Designing a nanobody against a DUF6894 protein

A small alanine sits on a helix of the target, with leucines to one side and acidic glutamates nearby. It lies at the heart of the site that a nanobody (VHH) covers on this DUF6894 domain-containing protein from Methylobacterium. All structures and outcomes here are computed predictions, and none has been tested by experiment.

Target sequence: MLKRFYFDLVKRETILVDETGIEAADLDEAEEQAEVALQELHDSEEVANFDDGWQLAIRDETGAVLRKLPVR

Starting nanobody: QVQLVESGGGLVQAGGSLRLSCAASGSISGVNRTGWYRQAPGKQRELVAAIGSFALSKYADSVKGRFTISRDNAKNTVYLQMNSLKPGDTAVYYCNLRKLYRGGSENYWGQGTQVTVSS

Modelled complex:
Amino acid sequence: MLKRFYFDLVKRETILVDETGIEAADLDEAEEQAEVALQELHDSEEVANFDDGWQLAIRDETGAVLRKLPVR
Amino acid sequence: QVQLVESGGGLVQAGGSLRLSCAASGSISGVNRTGWYRQAPGKQRELVAAIGSFALSKYADSVKGRFTISRDNAKNTVYLQMNSLKPGDTAVYYCNLRKLYRGGSENYWGQGTQVTVSS
Repeated sequence: MLKRFYFDLVKRETILVDETGIEAADLDEAEEQAEVALQELHDSEEVANFDDGWQLAIRDETGAVLRKLPVR
Repeated sequence: QVQLVESGGGLVQAGGSLRLSCAASGSISGVNRTGWYRQAPGKQRELVAAIGSFALSKYADSVKGRFTISRDNAKNTVYLQMNSLKPGDTAVYYCNLRKLYRGGSENYWGQGTQVTVSS
């Protein structure tokens, strides 16, 4: 059974909300996908838009933040 | 297992506008980067615009300021709004969806839609 997770980018009061989300079986798979998304951000050079203060927050459908990863 | 259908191409006079659509169907799970490539006769296929994780967009220099890529998640559809069209924009436009994995990717392509810009 697949669940939907959202990868918001956050720094202090700023939140770039993920309105798309991805389907994953559990949080561990969602984190793997988040790491793929962060790697793509790096490979595309778009990471230059984000300094060290940014984090990726993995959020579920209820709005709960389940895990945070550094962007850089 | 993912199918892409392009629409919205056609013949338009220079200075005009067109909006391309790419509707995706099938299993669209995981992180992906979706975009538009174009190929004119005798030329290599080139990236036009792409939208990836976090809704960040990338554009070819030749289309910046004129084209806008956007995504409608409810319809699994990506759009390319093309304004101020020039004869040099004439090409077949292909939708690409790239599913991303650690260490690799899977690419899905549409069959293309012709855009012709007359003087």

Numbering is sequential along each chain, with no antibody scheme. Target residues are labelled as such, and all others are the binder's.

At the start, Val31 in CDR1 rests on target Gln33, Val36 and Ala37, while Arg33 forms salt bridges with target Glu40 and Glu46. In CDR2, Ser53 touches target Ala37, Phe54 lies among the target's leucines, and Leu56 meets target Glu46 and Phe50. Each mutant is made from the best design so far, the parent sequence, and replaces it only by outperforming it.

Problem: What happens with Ser53Gly in CDR2 and Leu100Pro in CDR3?

Solution: The mutant is expected to be a far weaker binder. Ser53 and Leu100 ordinarily touch target Ala37 and Glu40, respectively. Glycine may loosen one loop while proline bends the other, but the mutant cannot be placed reliably, so its contacts are unknown.

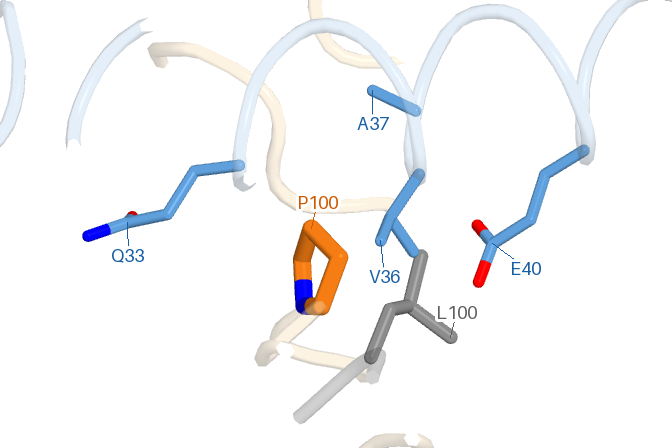
Leu100Pro is shown with the old side chain in gray, the new one in orange, and target Gln33, Val36, Ala37 and Glu40 in blue. Only one of the repeated predictions is pictured each time, with dashes for its possible hydrogen bonds; some don't hold up in repeat predictions, and the text doesn't count them.

Problem: How does Phe54Tyr in CDR2 fare with Tyr101His in CDR3?

Solution: It is predicted to bind more weakly. The parent's Phe54 sits against target Leu9, Ala37, Leu41 and Leu56, whereas Tyr101 only grazes target Val36. An added hydroxyl may suit that oily pocket poorly, though no trustworthy model of the complex emerges to show it.

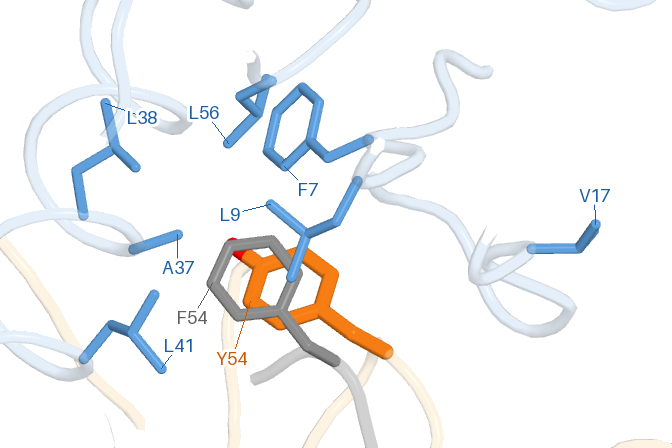
Phe54Tyr appears among target Phe7, Leu9, Ala37, Leu41 and Leu56.

Problem: What follows from Ser53Thr in CDR2 and Asn107His in CDR3?

Solution: Predicted binding is about the same, and neither mutation is kept. Threonine, another small hydroxyl side chain, touches target Ala37 as serine does, and position 107 makes no lasting contact in either form. Arg98 gains a salt bridge to target Glu40 without evident benefit.

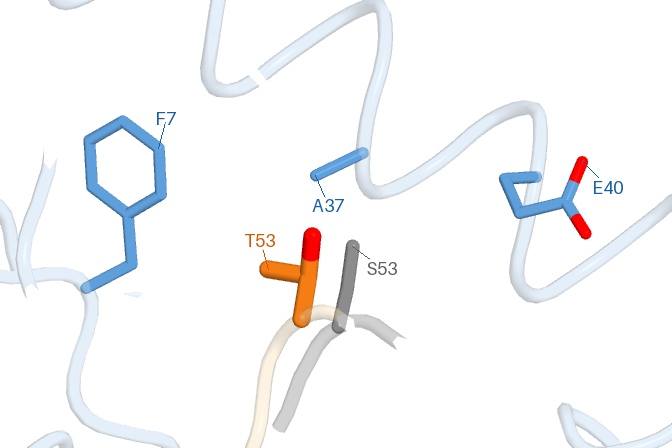
Ser53Thr is drawn beside target Phe7, Ala37 and Glu40.

Problem: What if CDR2 takes both Ser53Pro and Leu56Tyr?

Solution: The modelled interface improves greatly, and this mutant becomes the parent sequence. Pro53 keeps the contact with target Ala37 and adds target Leu41. Tyr56 retains target Glu46 and Phe50, reaches target Leu41, and hydrogen bonds to target Glu46 and Asn49. Nearby, Phe54 trades target Leu41 for target Phe7 and Ala34, and Ala55 meets target Leu16. Proline may stiffen the loop in a shape that fits this nonpolar patch, but the credit cannot be divided between the mutations.

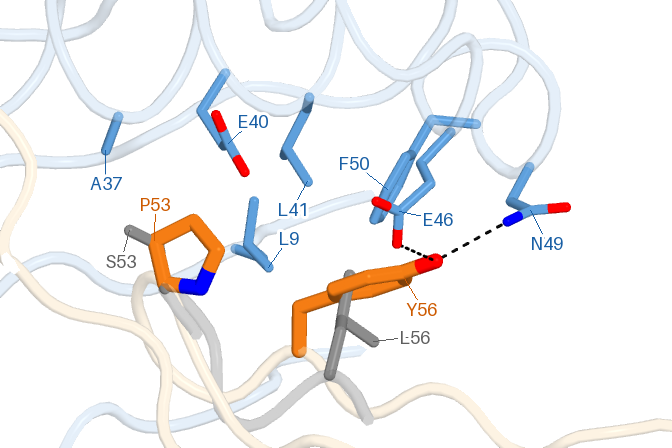
Leu56Tyr and Ser53Pro are shown with target Ala37, Leu41, Glu46, Asn49 and Phe50.

Problem: What comes of the neighbouring CDR2 mutations Pro53Trp and Phe54Met?

Solution: A weaker binder is expected. The bulky Trp53 reaches target Phe7 and Leu56, previously partners of Phe54, while Met54 touches only target Leu41. Tyr56 also loses its hold on target Glu46. Tryptophan seems an incomplete stand-in for the missing phenyl ring.

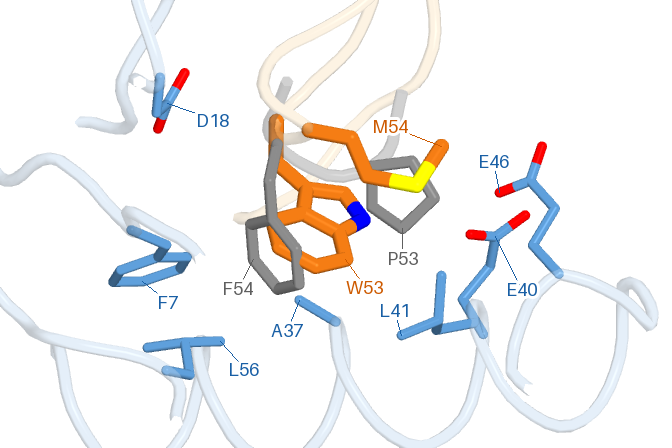
Phe54Met and Pro53Trp appear with target Phe7, Ala37, Leu41 and Leu56.

Problem: How does Arg33Lys in CDR1 combine with Pro53Asn in CDR2?

Solution: The modelled interface holds roughly level, so the parent sequence stays. Lysine keeps the positive charge and the salt bridges to target Glu40 and Glu46. Asn53 gives up target Ala37 and Leu41 and merely brushes target Phe7, Asp18 and Ile22. The contacts leave it unclear why this costs so little.

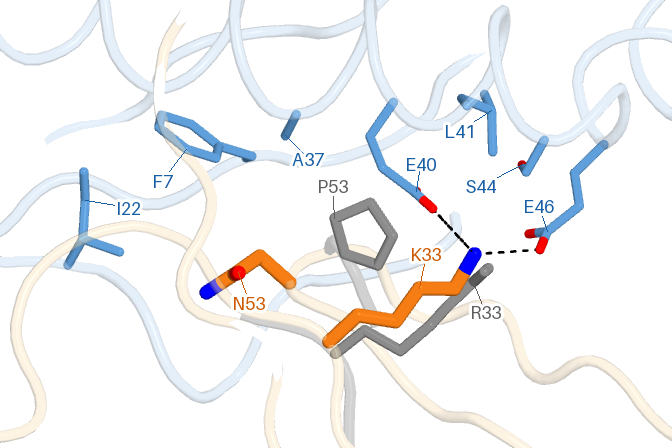
Arg33Lys and Pro53Asn are drawn with target Phe7, Ala37, Glu40, Leu41 and Glu46.

Problem: What is the effect of Phe54Glu in CDR2 with Arg102His in CDR3?

Solution: The modelled interface deteriorates sharply, and the nanobody docks differently. Glu54 lies outside the pocket, against target Trp54. His102 gives up arginine's salt bridge to target Glu32, settles near target Phe7 and Ile22, and hydrogen bonds to target Asp18. The cost of burying a charge among leucines plausibly drives the move.

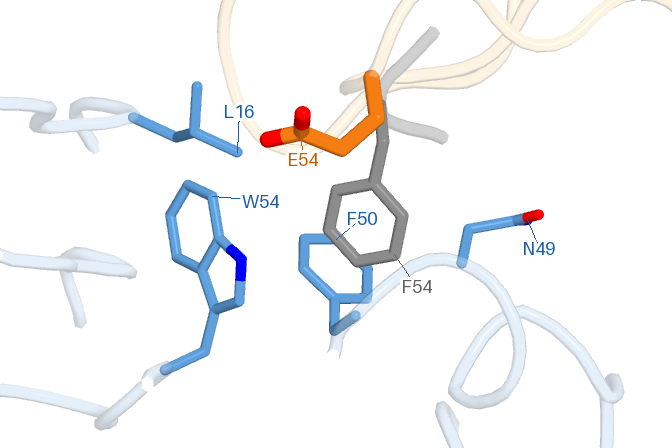
Phe54Glu is shown with target Leu16, Asn49, Phe50 and Trp54, with the old binder overlaid on the new pose.

Problem: Where do Tyr56Leu and Lys58Arg, both in CDR2, lead?

Solution: This mutant is predicted to bind more tightly and becomes the parent sequence. The restored Leu56 lacks tyrosine's hydrogen bonds but nestles against target Leu9, Leu41 and Phe50. Where Lys58 simply touches target Glu46, Arg58 also forms a salt bridge with it. The pair may divide the work, with leucine covering nonpolar surface and arginine meeting the acid.

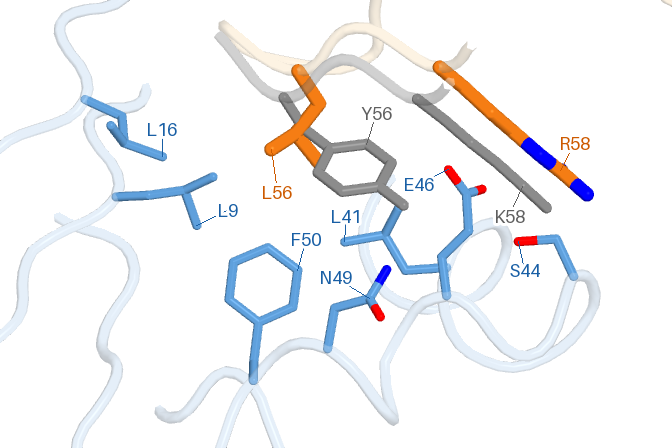
Tyr56Leu and Lys58Arg appear with target Leu9, Leu41, Glu46, Asn49 and Phe50.

Problem: What do Asn32Tyr in CDR1 and Ser57Pro in CDR2 do?

Solution: Much weaker binding is predicted. Neither position has a stable target contact before or after, yet Val31 loses its backbone hydrogen bond to target Gln33, and Arg33 its salt bridge to target Glu46. The effect is probably indirect, through altered loop shape.

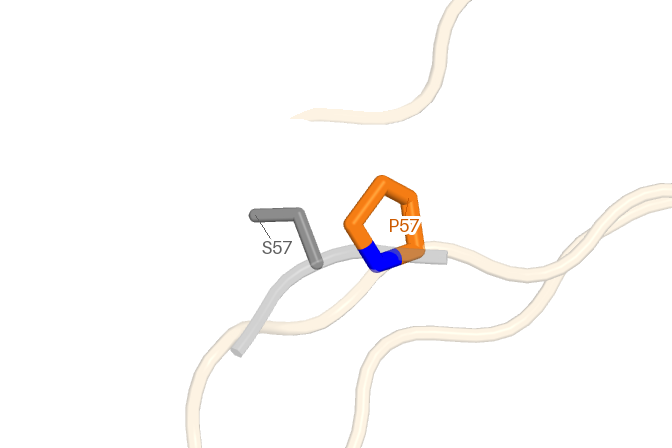
Ser57Pro is shown with no target residue near enough to draw.

Problem: How does the nanobody respond to Gly30Ser in CDR1 and Tyr101Pro in CDR3?

Solution: The modelled interface deteriorates. Gly30 hardly reaches the target, whereas Ser30 hydrogen bonds to target Asp18 and Gly21. Pro101 drops tyrosine's faint contact with target Val36. Val31 loses its hydrogen bond to target Gln33, and Arg33 its salt bridge to target Glu40, suggesting that CDR1 shifts out of place.

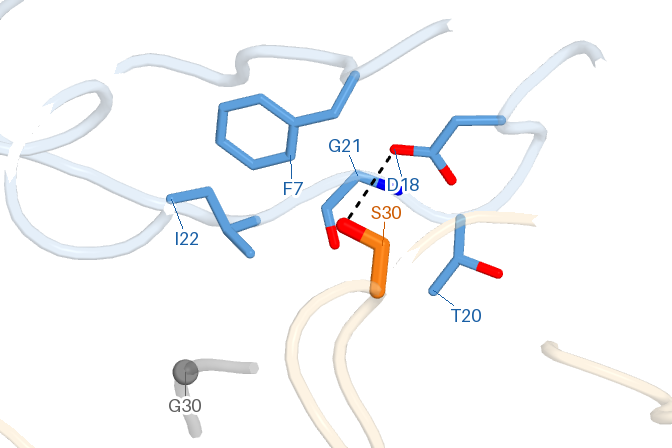
Gly30Ser is drawn with target Asp18, Thr20, Gly21 and Ile22, with the old binder superposed on the new pose.

Problem: And if Gly30Ser is paired with Ser57Pro?

Solution: The mutant is expected to be a much weaker binder. Ser30 makes the same new hydrogen bonds, Pro57 stays off the target, and Val31 leaves target Gln33 and Val36. New bonds seem a poor trade when established ones are displaced, although neither mutation is tested alone.

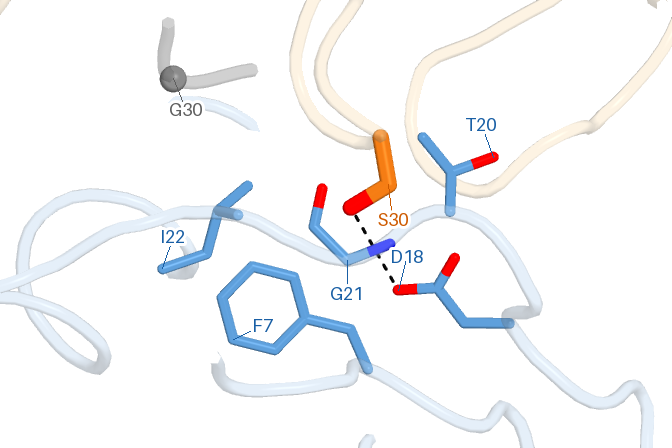
Gly30Ser appears beside target Phe7, Asp18, Thr20 and Gly21, with the old binder aligned to the new pose.

Problem: What results from Arg33Ser in CDR1 and Asn107Asp in CDR3?

Solution: Predicted binding falls steeply. Short, neutral Ser33 scarcely reaches target Glu40 and cannot replace arginine's salt bridges to target Glu40 and Glu46. Position 107 still has no regular partner, though its added negative charge may be unwelcome near an acidic site.

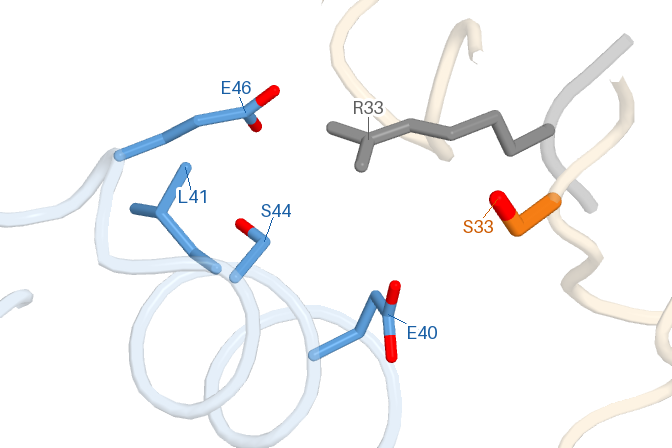
Arg33Ser is shown with target Glu40, Leu41, Ser44 and Glu46.

Problem: How do Val31Glu in CDR1 and Arg58Ser in CDR2 turn out?

Solution: The modelled interface deteriorates severely. Glu31 only skims target Ile22 and Gln33, abandoning valine's nonpolar contacts with target Phe7, Val36 and Ala37. Ser58 loses the salt bridge to target Glu46. Both mutations also make the binder more negative, which probably adds to the cost.

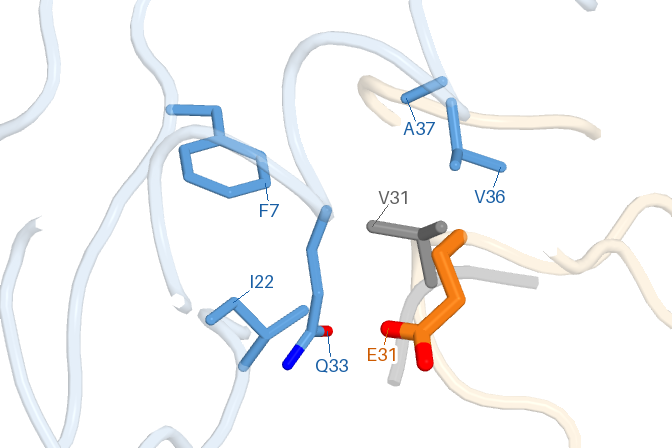
Val31Glu is drawn among target Phe7, Ile22, Gln33, Val36 and Ala37.

Problem: What about Pro53Val with Arg58Lys in CDR2?

Solution: This pair is predicted to bind far more weakly. Val53 keeps target Ala37 but loses target Leu41, and Lys58 makes only glancing contact with target Glu46. Ala55 and Leu56 part from target Leu16 and Leu9, respectively, as though the loop sits less snugly despite its unchanged charge.

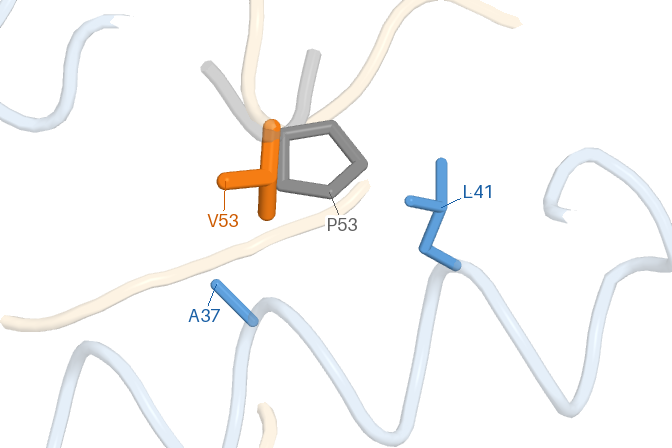
Pro53Val appears next to target Ala37 and Leu41.

Problem: What happens when Val31Ile in CDR1 joins Phe54Leu in CDR2?

Solution: A far weaker binder is expected. Both positions lose target Phe7, Ile31 lacks the backbone hydrogen bond to target Gln33, and Leu54 no longer reaches target Leu38. Since both remain hydrophobic, shape appears to matter too.

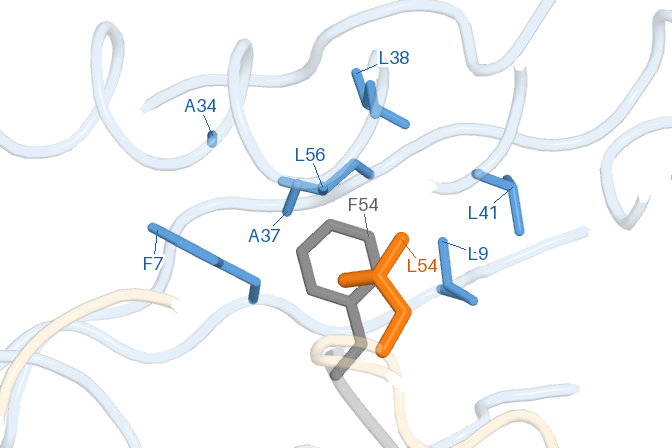
Phe54Leu is shown among target Phe7, Leu9, Ala37, Leu38, Leu41 and Leu56.

Problem: How does Gly30Met in CDR1 fare alongside Arg58Asn in CDR2?

Solution: The modelled interface deteriorates greatly. Met30 gains nonpolar contacts with target Phe7 and Ile22, but Val31 loses its hydrogen bond to target Gln33, as it does beside Ser30. Neutral Asn58 cannot form the salt bridge to target Glu46. The losses apparently outweigh the new packing.

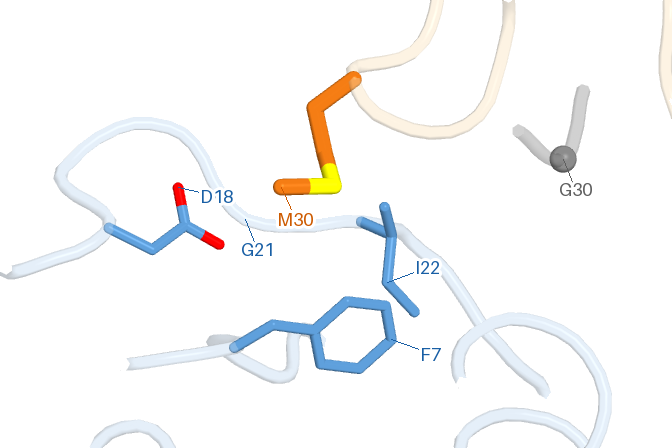
Gly30Met is drawn with target Phe7, Asp18, Gly21 and Ile22, with the old binder overlaid on the new pose.

Problem: What is the outcome of Arg33Lys in CDR1 with Ala55His in CDR2?

Solution: Binding is predicted to be much weaker. Lys33 pairs with target Glu40 but not target Glu46. His55 swaps alanine's contact with target Leu16 for a hydrogen bond to target Thr20, and its CDR2 neighbours lose hydrophobic contacts. Because Lys33 is tolerated in an earlier mutant, the larger histidine is the likelier cause.

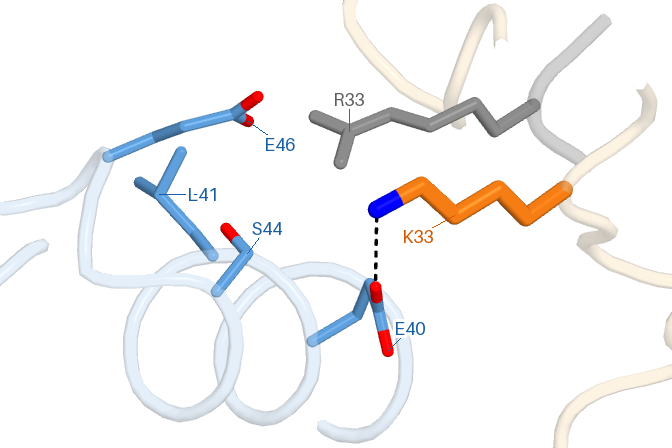
Arg33Lys appears with target Glu40, Leu41, Ser44 and Glu46.

Problem: What do Pro53Ala and Leu56Val bring to CDR2?

Solution: They are expected to make a much weaker binder. Ala53 touches only target Ala37, and Val56 meets target Glu46 in place of target Leu9, Leu41 and Phe50. Together, the smaller side chains seem to leave the hydrophobic patch poorly covered.

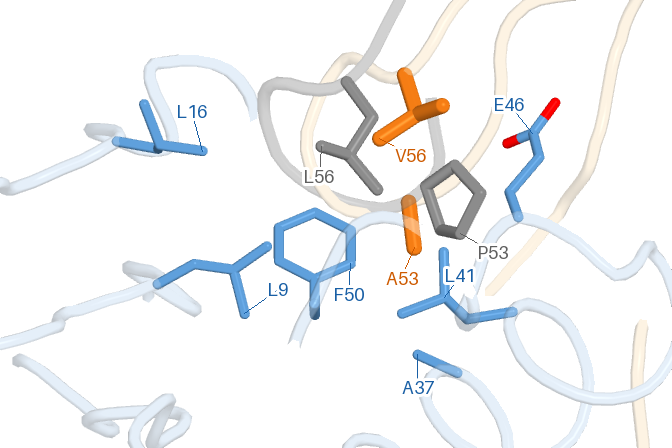
Leu56Val and Pro53Ala are shown with target Leu9, Ala37, Leu41, Glu46 and Phe50.

Problem: How does Phe54Leu behave with Arg58His, also in CDR2?

Solution: The mutant is predicted to bind more weakly. Leu54 keeps most of the pocket but misses target Leu38, and His58 offers target Glu46 a hydrogen bond instead of a salt bridge. Arg33 also loses its bridge to that glutamate. Each replacement seems to do only part of the original job.

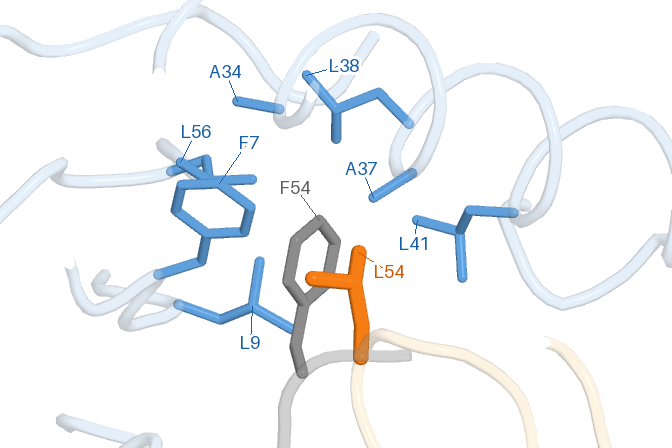
Phe54Leu is drawn with target Phe7, Leu9, Ala37, Leu38 and Leu41.

The best design overall is the Tyr56Leu and Lys58Arg mutant. With position 56 back to leucine, it differs from the start only by Ser53Pro and Lys58Arg. It is predicted to bind far more tightly than the starting nanobody, though its interface is modelled with only moderate confidence.

Final nanobody: QVQLVESGGGLVQAGGSLRLSCAASGSISGVNRTGWYRQAPGKQRELVAAIGPFALSRYADSVKGRFTISRDNAKNTVYLQMNSLKPGDTAVYYCNLRKLYRGGSENYWGQGTQVTVSS

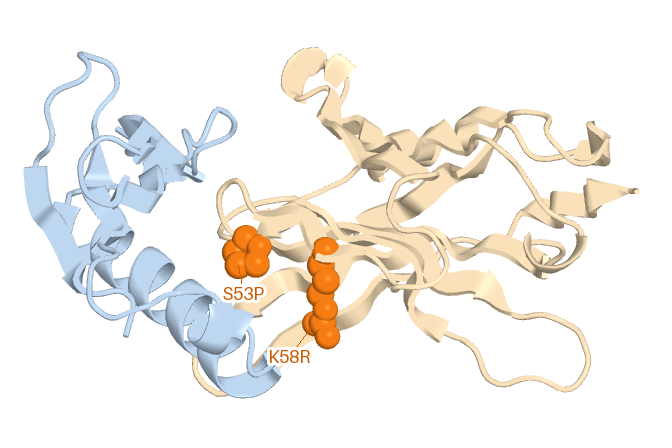
The whole final complex shows the target in pale blue, the binder in pale orange, and the side chains changed by Ser53Pro and Lys58Arg as orange spheres.

For this target, the predictions favor a closely fitted hydrophobic centre. Phe54 fills the pocket lined by target Phe7, Leu9, Ala37, Leu38, Leu41 and Leu56, with the binder's Pro53, small Ala55 and Leu56 covering the adjoining surface. Position 53 may have some latitude, since asparagine is tolerated in one pairing. In CDR1, Val31 supplies a compact nonpolar side chain and a backbone hydrogen bond to target Gln33.

Around that centre, they favor long, positive side chains: Arg33 for target Glu40 and Glu46, Arg58 for target Glu46, Arg98 for target Glu40, and Arg102 for target Glu32 and Glu35. Because mutations come in pairs, these individual preferences remain inferences. The predictions advise against replacing Phe54, putting acids at 31 or 54, shortening 33 or 58 to neutral residues, enlarging Gly30 or Ala55, and introducing proline at 57, 100 or 101.